# Mutating a nanobody against a DUF5615 family PIN-like protein

The surface this nanobody covered in the models combined short helices with exposed loops, and mixed small hydrophobic patches with charged side chains. It belongs to a DUF5615 family PIN-like protein from the Terrabacteria group, and the sequence used may be just one domain of that protein.

Target sequence: MRLLLDEHYSPAIARQLREHGHDVIALVERPELVAMADDRLLEIMALEGRALLTENAVDFLPLAHQAALEGRSHAGILFSSARRMPRSAGTIGLFVHALAVFLAEHPEDDACHDQTHWLRPR

Starting nanobody (VHH, 118 residues): EVQLQASGGGLVQPGGSLRLSCAASGITVSDYTMSWYRQAPGKQREVVATITIYDNTGYQDSVEGRFTISRDMAKNTVYLQMNSLKPEDTAVYFCNARPYRRSSQQYWGQGTQVTVSS

Structure prediction before any mutation:
């Protein structure tokens, strides 16, 4: 599968996953998308076939539900918990490991199509 | 009242350097995703550099390696260091502050002109 990390994840996570052959981009590496509204970002990611990783379940769960009601698709949304998986310089390896496992378990481009998942620490 | 005061533009020869400053009042720059945008005559405004509340940075492909965005918390100011300037960098540069949640109000500064000409 293809993954986008939202702007609050370190781009070092994406770079390390790419070094291991995964198609992962951090949103800050696409700064033209940083200013996009949440629903527009999700729509653009659906067109690119790219799932989104975010901590912002408050805003993105209602968007996923609304998309389903309206018959619109998304490429998948992954959530991380700030409590279990804080985002800092000291946790880059935690995210690299957890995401590498998740990506290996979901290899197909459409593996998370219209699904939501919670990322687990490994 | 929120104000973003951009300064530091000017005329410079190709290969030269400039440092833009965005002094903020009414907000704390560390609580916002701060960005520099530019707009050349007849073109759409485009993002140049971004720094998030977690200090993640991102750059437009055409400036990566030449431009550096940074923050000074003591001065409540965001900088854009521009090195190896090219004529295609000629534009009005704007600073922008966006809160953590993208649906909330963002703020824009007035532009500062950068002209790169031999």
């Amino acid at each position: 599968m293809r993954l986008l990390l939202d702007e609050h994840y370190s781009p070092a996570i994406a770079r390390q996953l790419r070094e291991h052959g995964h198609d992962v981009i951090a949103l800050v590496e696409r700064p033209e998308l940083v200013a996009m509204a949440d629903d527009r970002l999700l729509e653009i990611m659906a067109l690119e076939g790219r799932a989104l990783l975010t901590e912002n379940a408050v805003d993105f769960l209602p968007l996923a539900h609304q998309a389903a009601l309206e018959g619109r698709s998304h490429a998948g949304i992954l959530f991380s918990s700030a409590r279990r998986m804080p985002r800092s310089a000291g946790t880059i390896g935690l995210f690299v490991h957890a995401l590498a496992v998740f990506l290996a378990e979901h290899p197909e481009d459409d593996a998370c199509h219209d699904q939501t998942h919670w990322l687990r620490p490994r | 009242e929120v104000q973003l005061q951009a300064s530091g533009g000017g005329l410079v020869q190709p290969g030269g350097s400039l440092r833009l400053s965005c002094a903020a009042s009414g907000i704390t720059v560390s609580d916002y995703t701060m960005s520099w945008y530019r707009q050349a005559p007849g073109k759409q405004r485009e993002v140049v550099a971004t720094i998030t509340i977690y200090d993640n940075t991102g750059y437009q492909d055409s400036v990566e390696g030449r431009f550096t965005i940074s923050r000074d918390m003591a001065k409540n100011t965001v900088y854009l260091q521009m090195n190896s300037l090219k004529p295609e960098d000629t534009a009005v540069y704007f600073c922008n502050a966006r809160p953590y949640r993208r649906s909330s109000q963002q703020y824009w500064g007035q532009g500062t002109q950068v002209t790169v000409s031999s």

Numbering runs sequentially along each chain and follows no antibody scheme. All structures and binding effects here were model predictions, so experiments could tell a different story.

## Trial 1: N56V

In CDR2, the binder's N56 hydrogen-bonded to the backbone of target E7, H8 and Y9 and rested against P11 and V28. N56V was predicted to hurt binding severely.

The variant could not be placed reliably on the target. Valine has no amide, so it probably left that loop's backbone without a hydrogen-bonding partner.

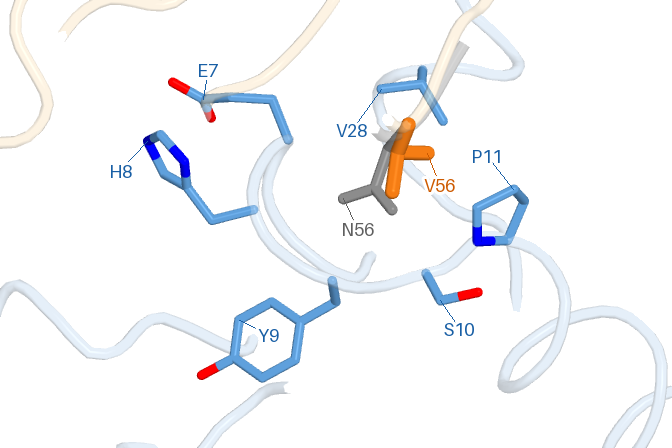
N56V near target E7, H8, Y9, P11 and V28, with the old side chain gray, the new one orange and target residues blue. Each close-up shows one of several predicted models, with close polar atoms joined by dashes; a bond that most other predictions lack is treated as absent in the text.

## Trial 2: T52I/Y54H/T57P

All three mutations fell in CDR2, where T52 lay against target E7, Y54 touched H8 and R87, and T57 grazed P11 and V28. With these changes, the modelled association deteriorated sharply.

No dependable complex emerged. Proline may have distorted the loop beside binder N56, or isoleucine may have suited the acidic E7 poorly, but the effects could not be separated.

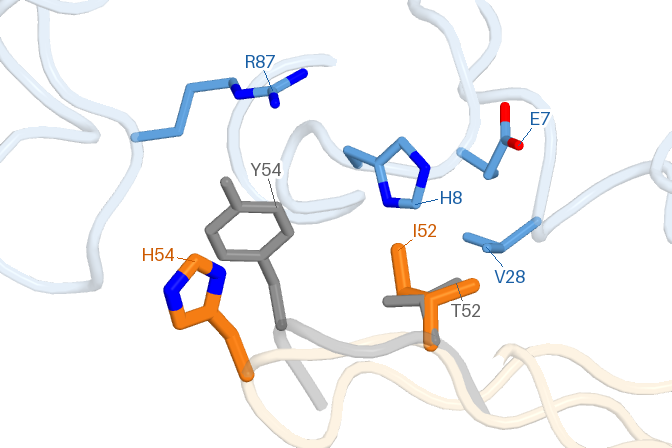
Y54H and T52I, overlaid on the earlier pose, near target E7, H8 and R87.

## Trial 3: G58I/R98V/Y100W

G58 in CDR2 brushed target V28 and P31. In CDR3, R98 contacted target A35, while Y100 leaned on H8 and hydrogen-bonded to R87. This variant lost much of its predicted affinity.

Its position on the target was uncertain. Tryptophan lacks tyrosine's hydroxyl, and isoleucine needs far more room than glycine, so either could have contributed.

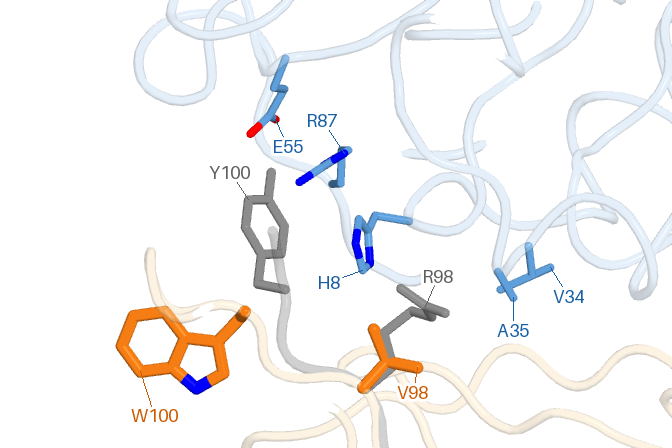
Y100W and R98V, overlaid on the earlier pose, near target H8, A35 and R87.

## Trial 4: Y54F/Y100L/R102M

Binder Y54 and Y100 both met target H8 and R87. R102 in CDR3 formed salt bridges with target E7 and D38 and a hydrogen bond to the M36 backbone. The variant's computed affinity was far lower than that of the best design so far.

The model found no convincing arrangement. Removing two hydroxyls and a positive charge plausibly left too little to pair with this polar surface.

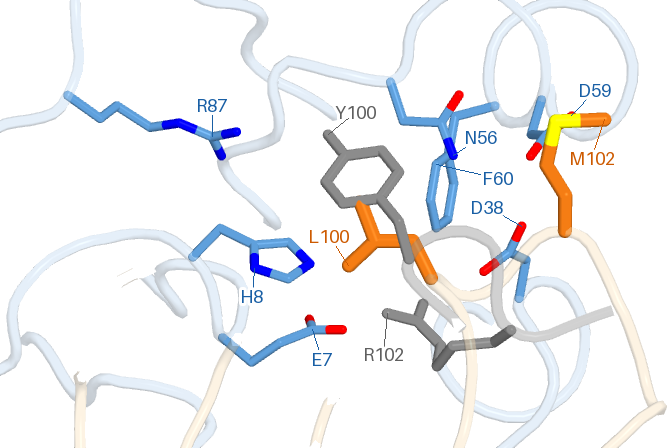
R102M and Y100L, overlaid on the earlier pose, near target E7, H8, D38 and R87.

## Trial 5: Y54F/N56G/R102Y

These mutations replaced the binder's tyrosine beside target H8 and R87, its asparagine on the E7–Y9 backbone, and its arginine bridging E7 and D38. Against the best design so far, the variant was predicted to bind much more weakly.

There was no trustworthy pose to inspect. Given trial 1, losing N56 could have been enough, which left the other two mutations hard to judge.

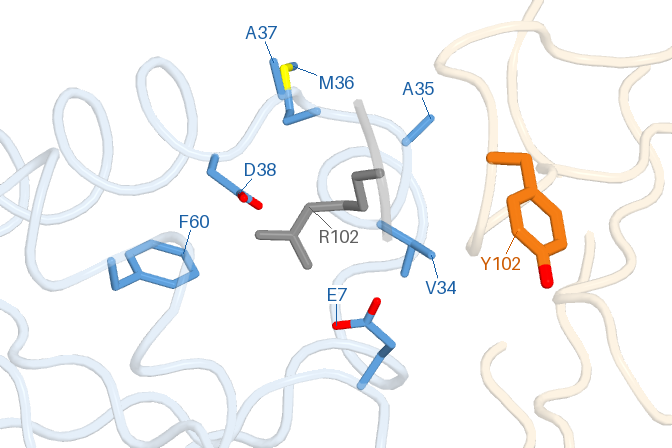
R102Y, overlaid on the earlier pose, near target E7, M36, A37 and D38.

## Trial 6: Y54D/G58Y/R101L

Binder Y54 touched target H8 and R87, G58 skimmed V28 and P31, and R101 in CDR3 made a salt bridge with D59. The combination was expected to lower affinity greatly.

The binding mode was unresolved. Leucine cannot form a salt bridge, and tyrosine may have crowded the glycine's site, but no single mutation could be blamed.

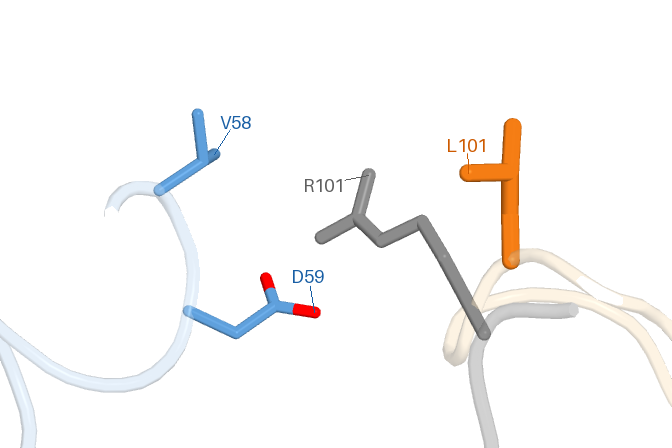
R101L, overlaid on the earlier pose, near target V58 and D59.

## Trial 7: G58L/Y100D/R102K

Binder G58 sat at the edge of target V28 and P31, Y100 engaged H8 and R87, and R102 paired with E7 and D38. When evaluated, these mutations badly hurt predicted binding.

The variant did not dock convincingly. Lysine kept the charge, but it offers fewer hydrogen bonds than arginine. This was also the third variant with a large residue at binder position 58, always with other changes, so crowding there remained a suspicion.

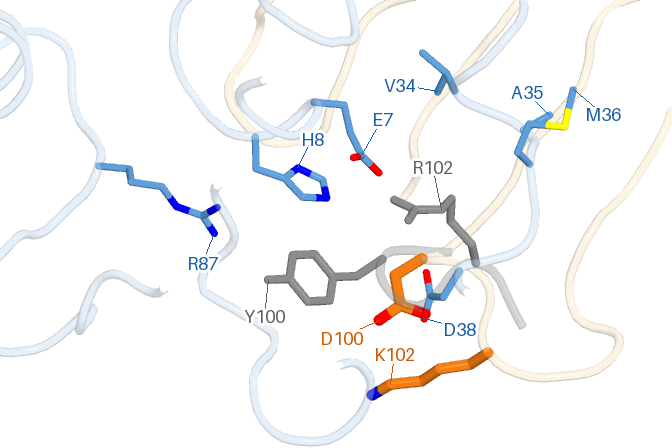
R102K and Y100D, overlaid on the earlier pose, near target E7, H8, D38 and R87.

## Trial 8: T50Y

T50 in CDR2 made only glancing contact with target P31 and V34. With T50Y, the modelled association became much worse.

No credible complex was produced. The likeliest explanation was too little room for an aromatic ring: a light contact need not mean there is space to fill.

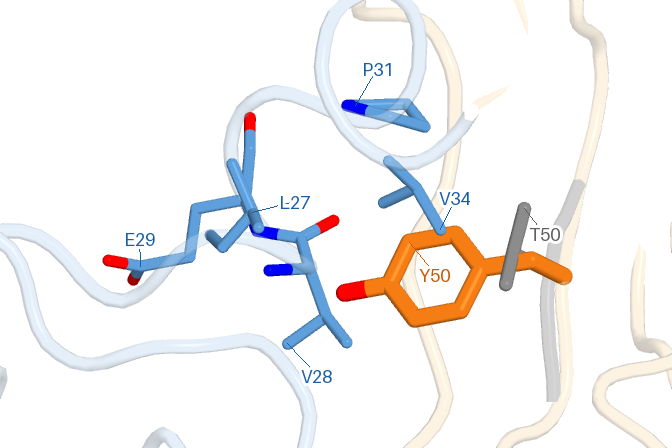
T50Y, overlaid on the earlier pose, near target V28, P31 and V34.

## Trial 9: I53S/T57S/R102Y

In CDR2, I53 rested on target H8 and T57 grazed P11 and V28. In CDR3, R102 held target E7, D38 and the M36 backbone. The variant gained predicted affinity and became the best design so far, so all three mutations were carried forward.

Y102 lay along target A35, M36, A37 and D38. Its neighbour R101, previously paired with target D59, now formed the salt bridges to E7 and D38. It also hydrogen-bonded to the V34 and M36 backbone and touched L27.

S53 made no consistent contact, and S57 remained peripheral. Binder Y54 gained contact with target E7 and a hydrogen bond to H8 but left R87, and Y100 lost its hydrogen bond to R87. The gain plausibly came from keeping an arginine in the acidic site while adding an aromatic surface beside it, although the serines may have contributed.

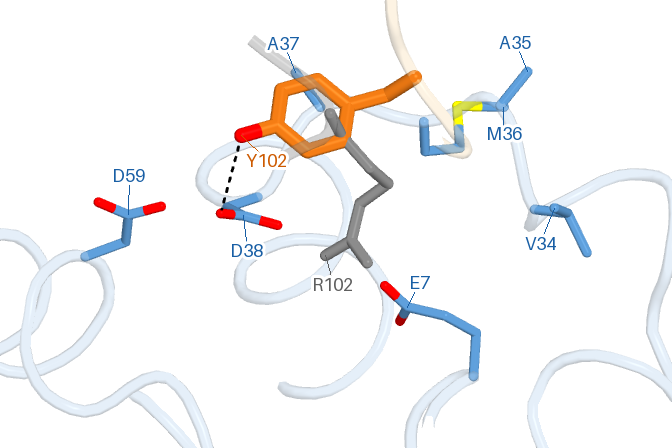
R102Y near target E7, A35, M36, A37 and D38.

## Trial 10: N56V

In the updated design, binder N56 still hydrogen-bonded to the backbone of target E7 and Y9 and touched P11 and V28. The N56V variant's predicted affinity was far below that of the best design so far.

The binder shifted, leaving V56 against target V28 and P31 without those hydrogen bonds. The same single mutation had now been costly in two backgrounds, suggesting that the amide helped fix the binder's position.

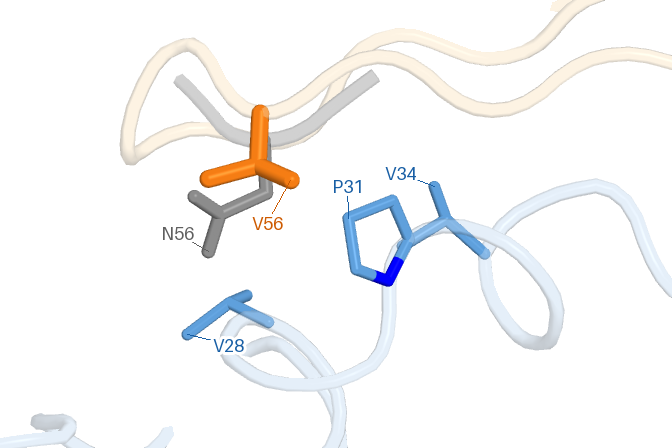
N56V near target V28, P31 and V34, with the old binder overlaid on the new pose.

## Trial 11: T52R/R98Q/Y102D

Binder T52 lightly touched target E7 and V28, R98 brushed A35, and Y102 covered A35 through D38. Compared with the best design so far, this variant bound far more weakly in the prediction.

Its placement was unreliable. Aspartate removed the ring and would have put a negative charge near target D38, while arginine may have been too large for binder position 52.

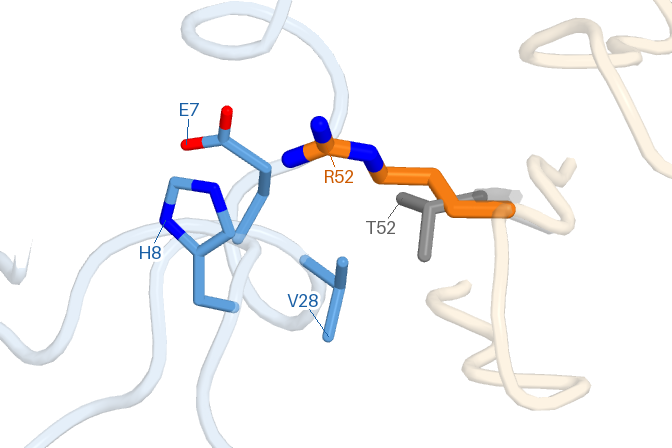
T52R, overlaid on the earlier pose, near target E7, H8 and V28.

## Trial 12: T50P/N56Q/Y59R

Within CDR2, T50 skimmed target P31 and V34, N56 bonded to the E7 and Y9 backbone, and Y59 grazed V28, E29 and P31. These mutations were expected to reduce affinity heavily.

P50 settled against target P31 and V34, and R59 stayed marginal. Q56 touched target Y9, S10, P11 and V28 but made none of the backbone hydrogen bonds. Its extra methylene probably put the amide out of register, though the proline could also have done harm.

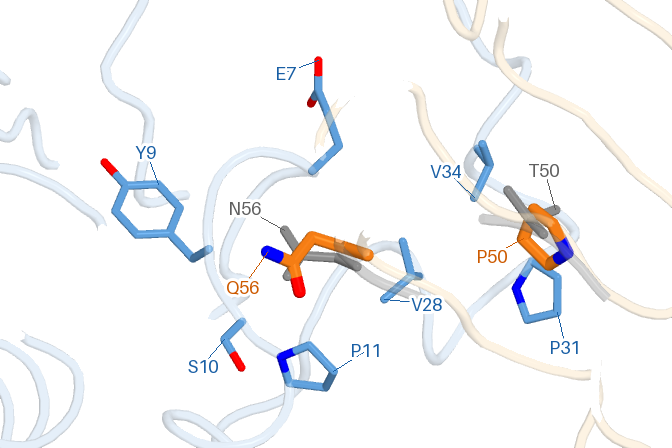
N56Q and T50P near target Y9, S10, P11, V28, P31 and V34.

## Trial 13: Y54F/R101S/Y102R

Binder Y54 contacted target E7 and hydrogen-bonded to H8, R101 occupied the E7/D38 site, and Y102 lay along A35 through D38. Together, the mutations hurt computed binding badly.

S101 made no lasting contact, and R102 took over the salt bridges and the hydrogen bonds to the target's V34 and M36 backbone. F54 lost the H8 hydrogen bond and rested on R87. Small gains at binder T52 and N56 did not compensate. Filling the acidic site was apparently insufficient with both tyrosines and one arginine replaced.

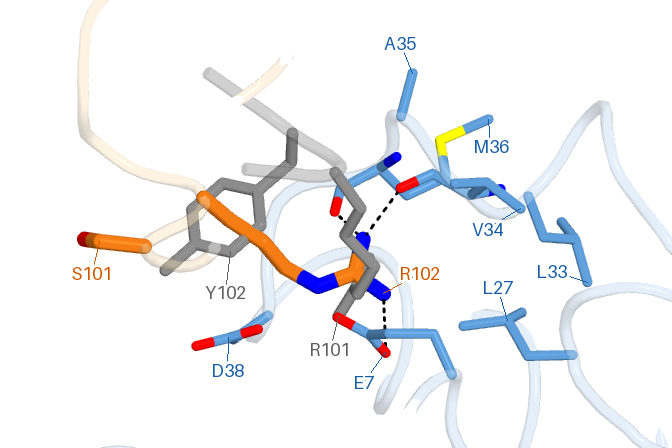
Y102R and R101S near target E7, V34, M36 and D38.

## Trial 14: Y54M/S57I/R101G

Binder Y54 engaged target E7 and H8, S57 brushed P11 and V28, and R101 bridged E7 and D38. With this set, the predicted association deteriorated markedly.

M54 touched target H8 without a hydrogen bond, I57 stayed peripheral, and G101 only grazed E7 and H8. Binder R98 gained a hydrogen bond to the target's V34 backbone and T52 pressed against E7, but nothing replaced the salt bridges. Their loss was probably the main cost, though it was not tested alone.

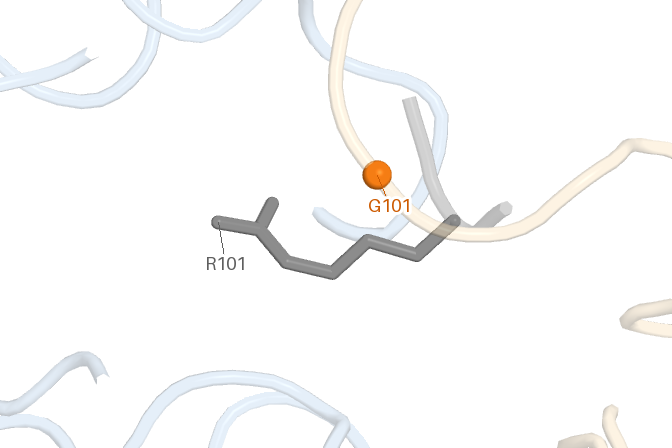
R101G, with the old binder overlaid on the new pose and no target residue close enough to be drawn.

## Trial 15: Y59H

Y59 in CDR2 sat at the rim, in light contact with target V28, E29 and P31. The Y59H variant kept about the same predicted affinity, and the mutation was not carried forward.

H59 brushed the same residues, suggesting that the choice between these rings mattered little there.

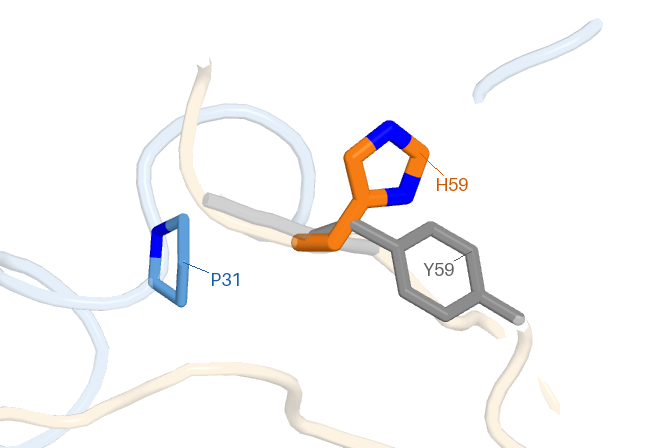
Y59H near target P31.

## Trial 16: Y54D

Binder Y54 lay against target E7 and H8 and hydrogen-bonded to H8. The Y54D variant's predicted affinity was higher than that of the best design so far, and the mutation was kept.

D54 retained a hydrogen bond to target H8 and added a salt bridge with R87. A short, acidic side chain seemed to suit this histidine and arginine pair better than a ring. Y54D had also appeared in trial 6, where its companion mutations or the different background presumably masked any benefit.

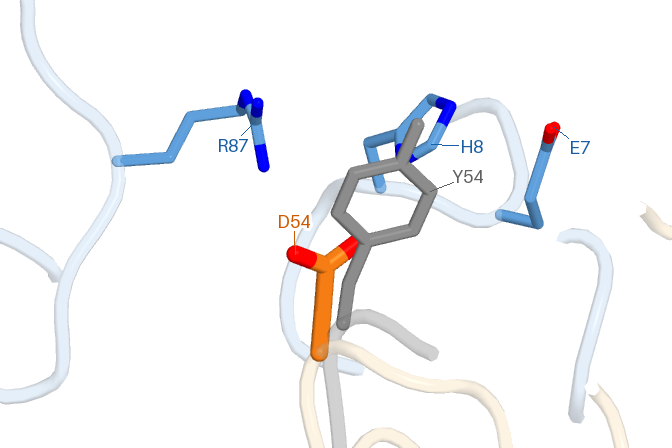
Y54D near target E7, H8 and R87.

## The final design and what this target wants

The best design overall carried I53S/Y54D/T57S/R102Y. It had a confidently modelled interface and was predicted to bind far better than the starting nanobody.

Final sequence: EVQLQASGGGLVQPGGSLRLSCAASGITVSDYTMSWYRQAPGKQREVVATITSDDNSGYQDSVEGRFTISRDMAKNTVYLQMNSLKPEDTAVYFCNARPYRYSSQQYWGQGTQVTVSS

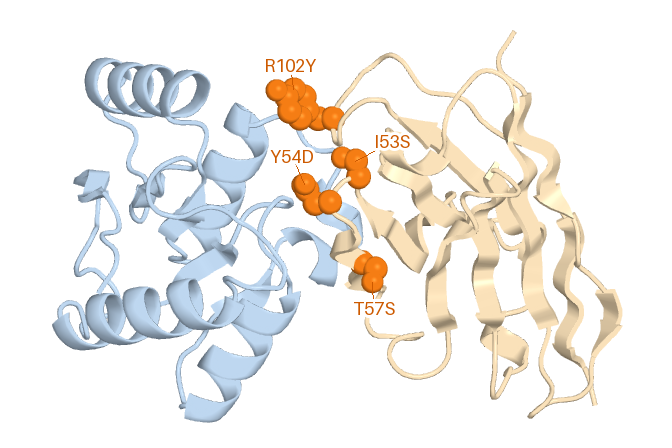
The final complex, with the target pale blue, the binder pale orange and side chains that differ from the start shown as orange spheres.

In CDR2, the predictions favored asparagine at binder position 56, hydrogen-bonded to the target's E7–Y9 backbone, and aspartate at 54, paired with H8 and R87. Both had support from single mutations. In CDR3 they favored arginine at 101, reaching target E7, D38 and the V34 and M36 backbone, beside a tyrosine at 102 resting on A37 and D38. That evidence came only from combined mutations. Framework V47, never varied, added contact with target P31 and E32.

The predictions argued against replacing binder N56 or putting a bulky ring at position 50. Less certainly, they disfavored large residues at 58, an acid at 102, and leaving the target's E7/D38 site without an arginine. Serines at binder positions 53 and 57 and histidine at 59 were tolerated. Overall, the models favored precise hydrogen bonds and matched charges over added hydrophobic bulk.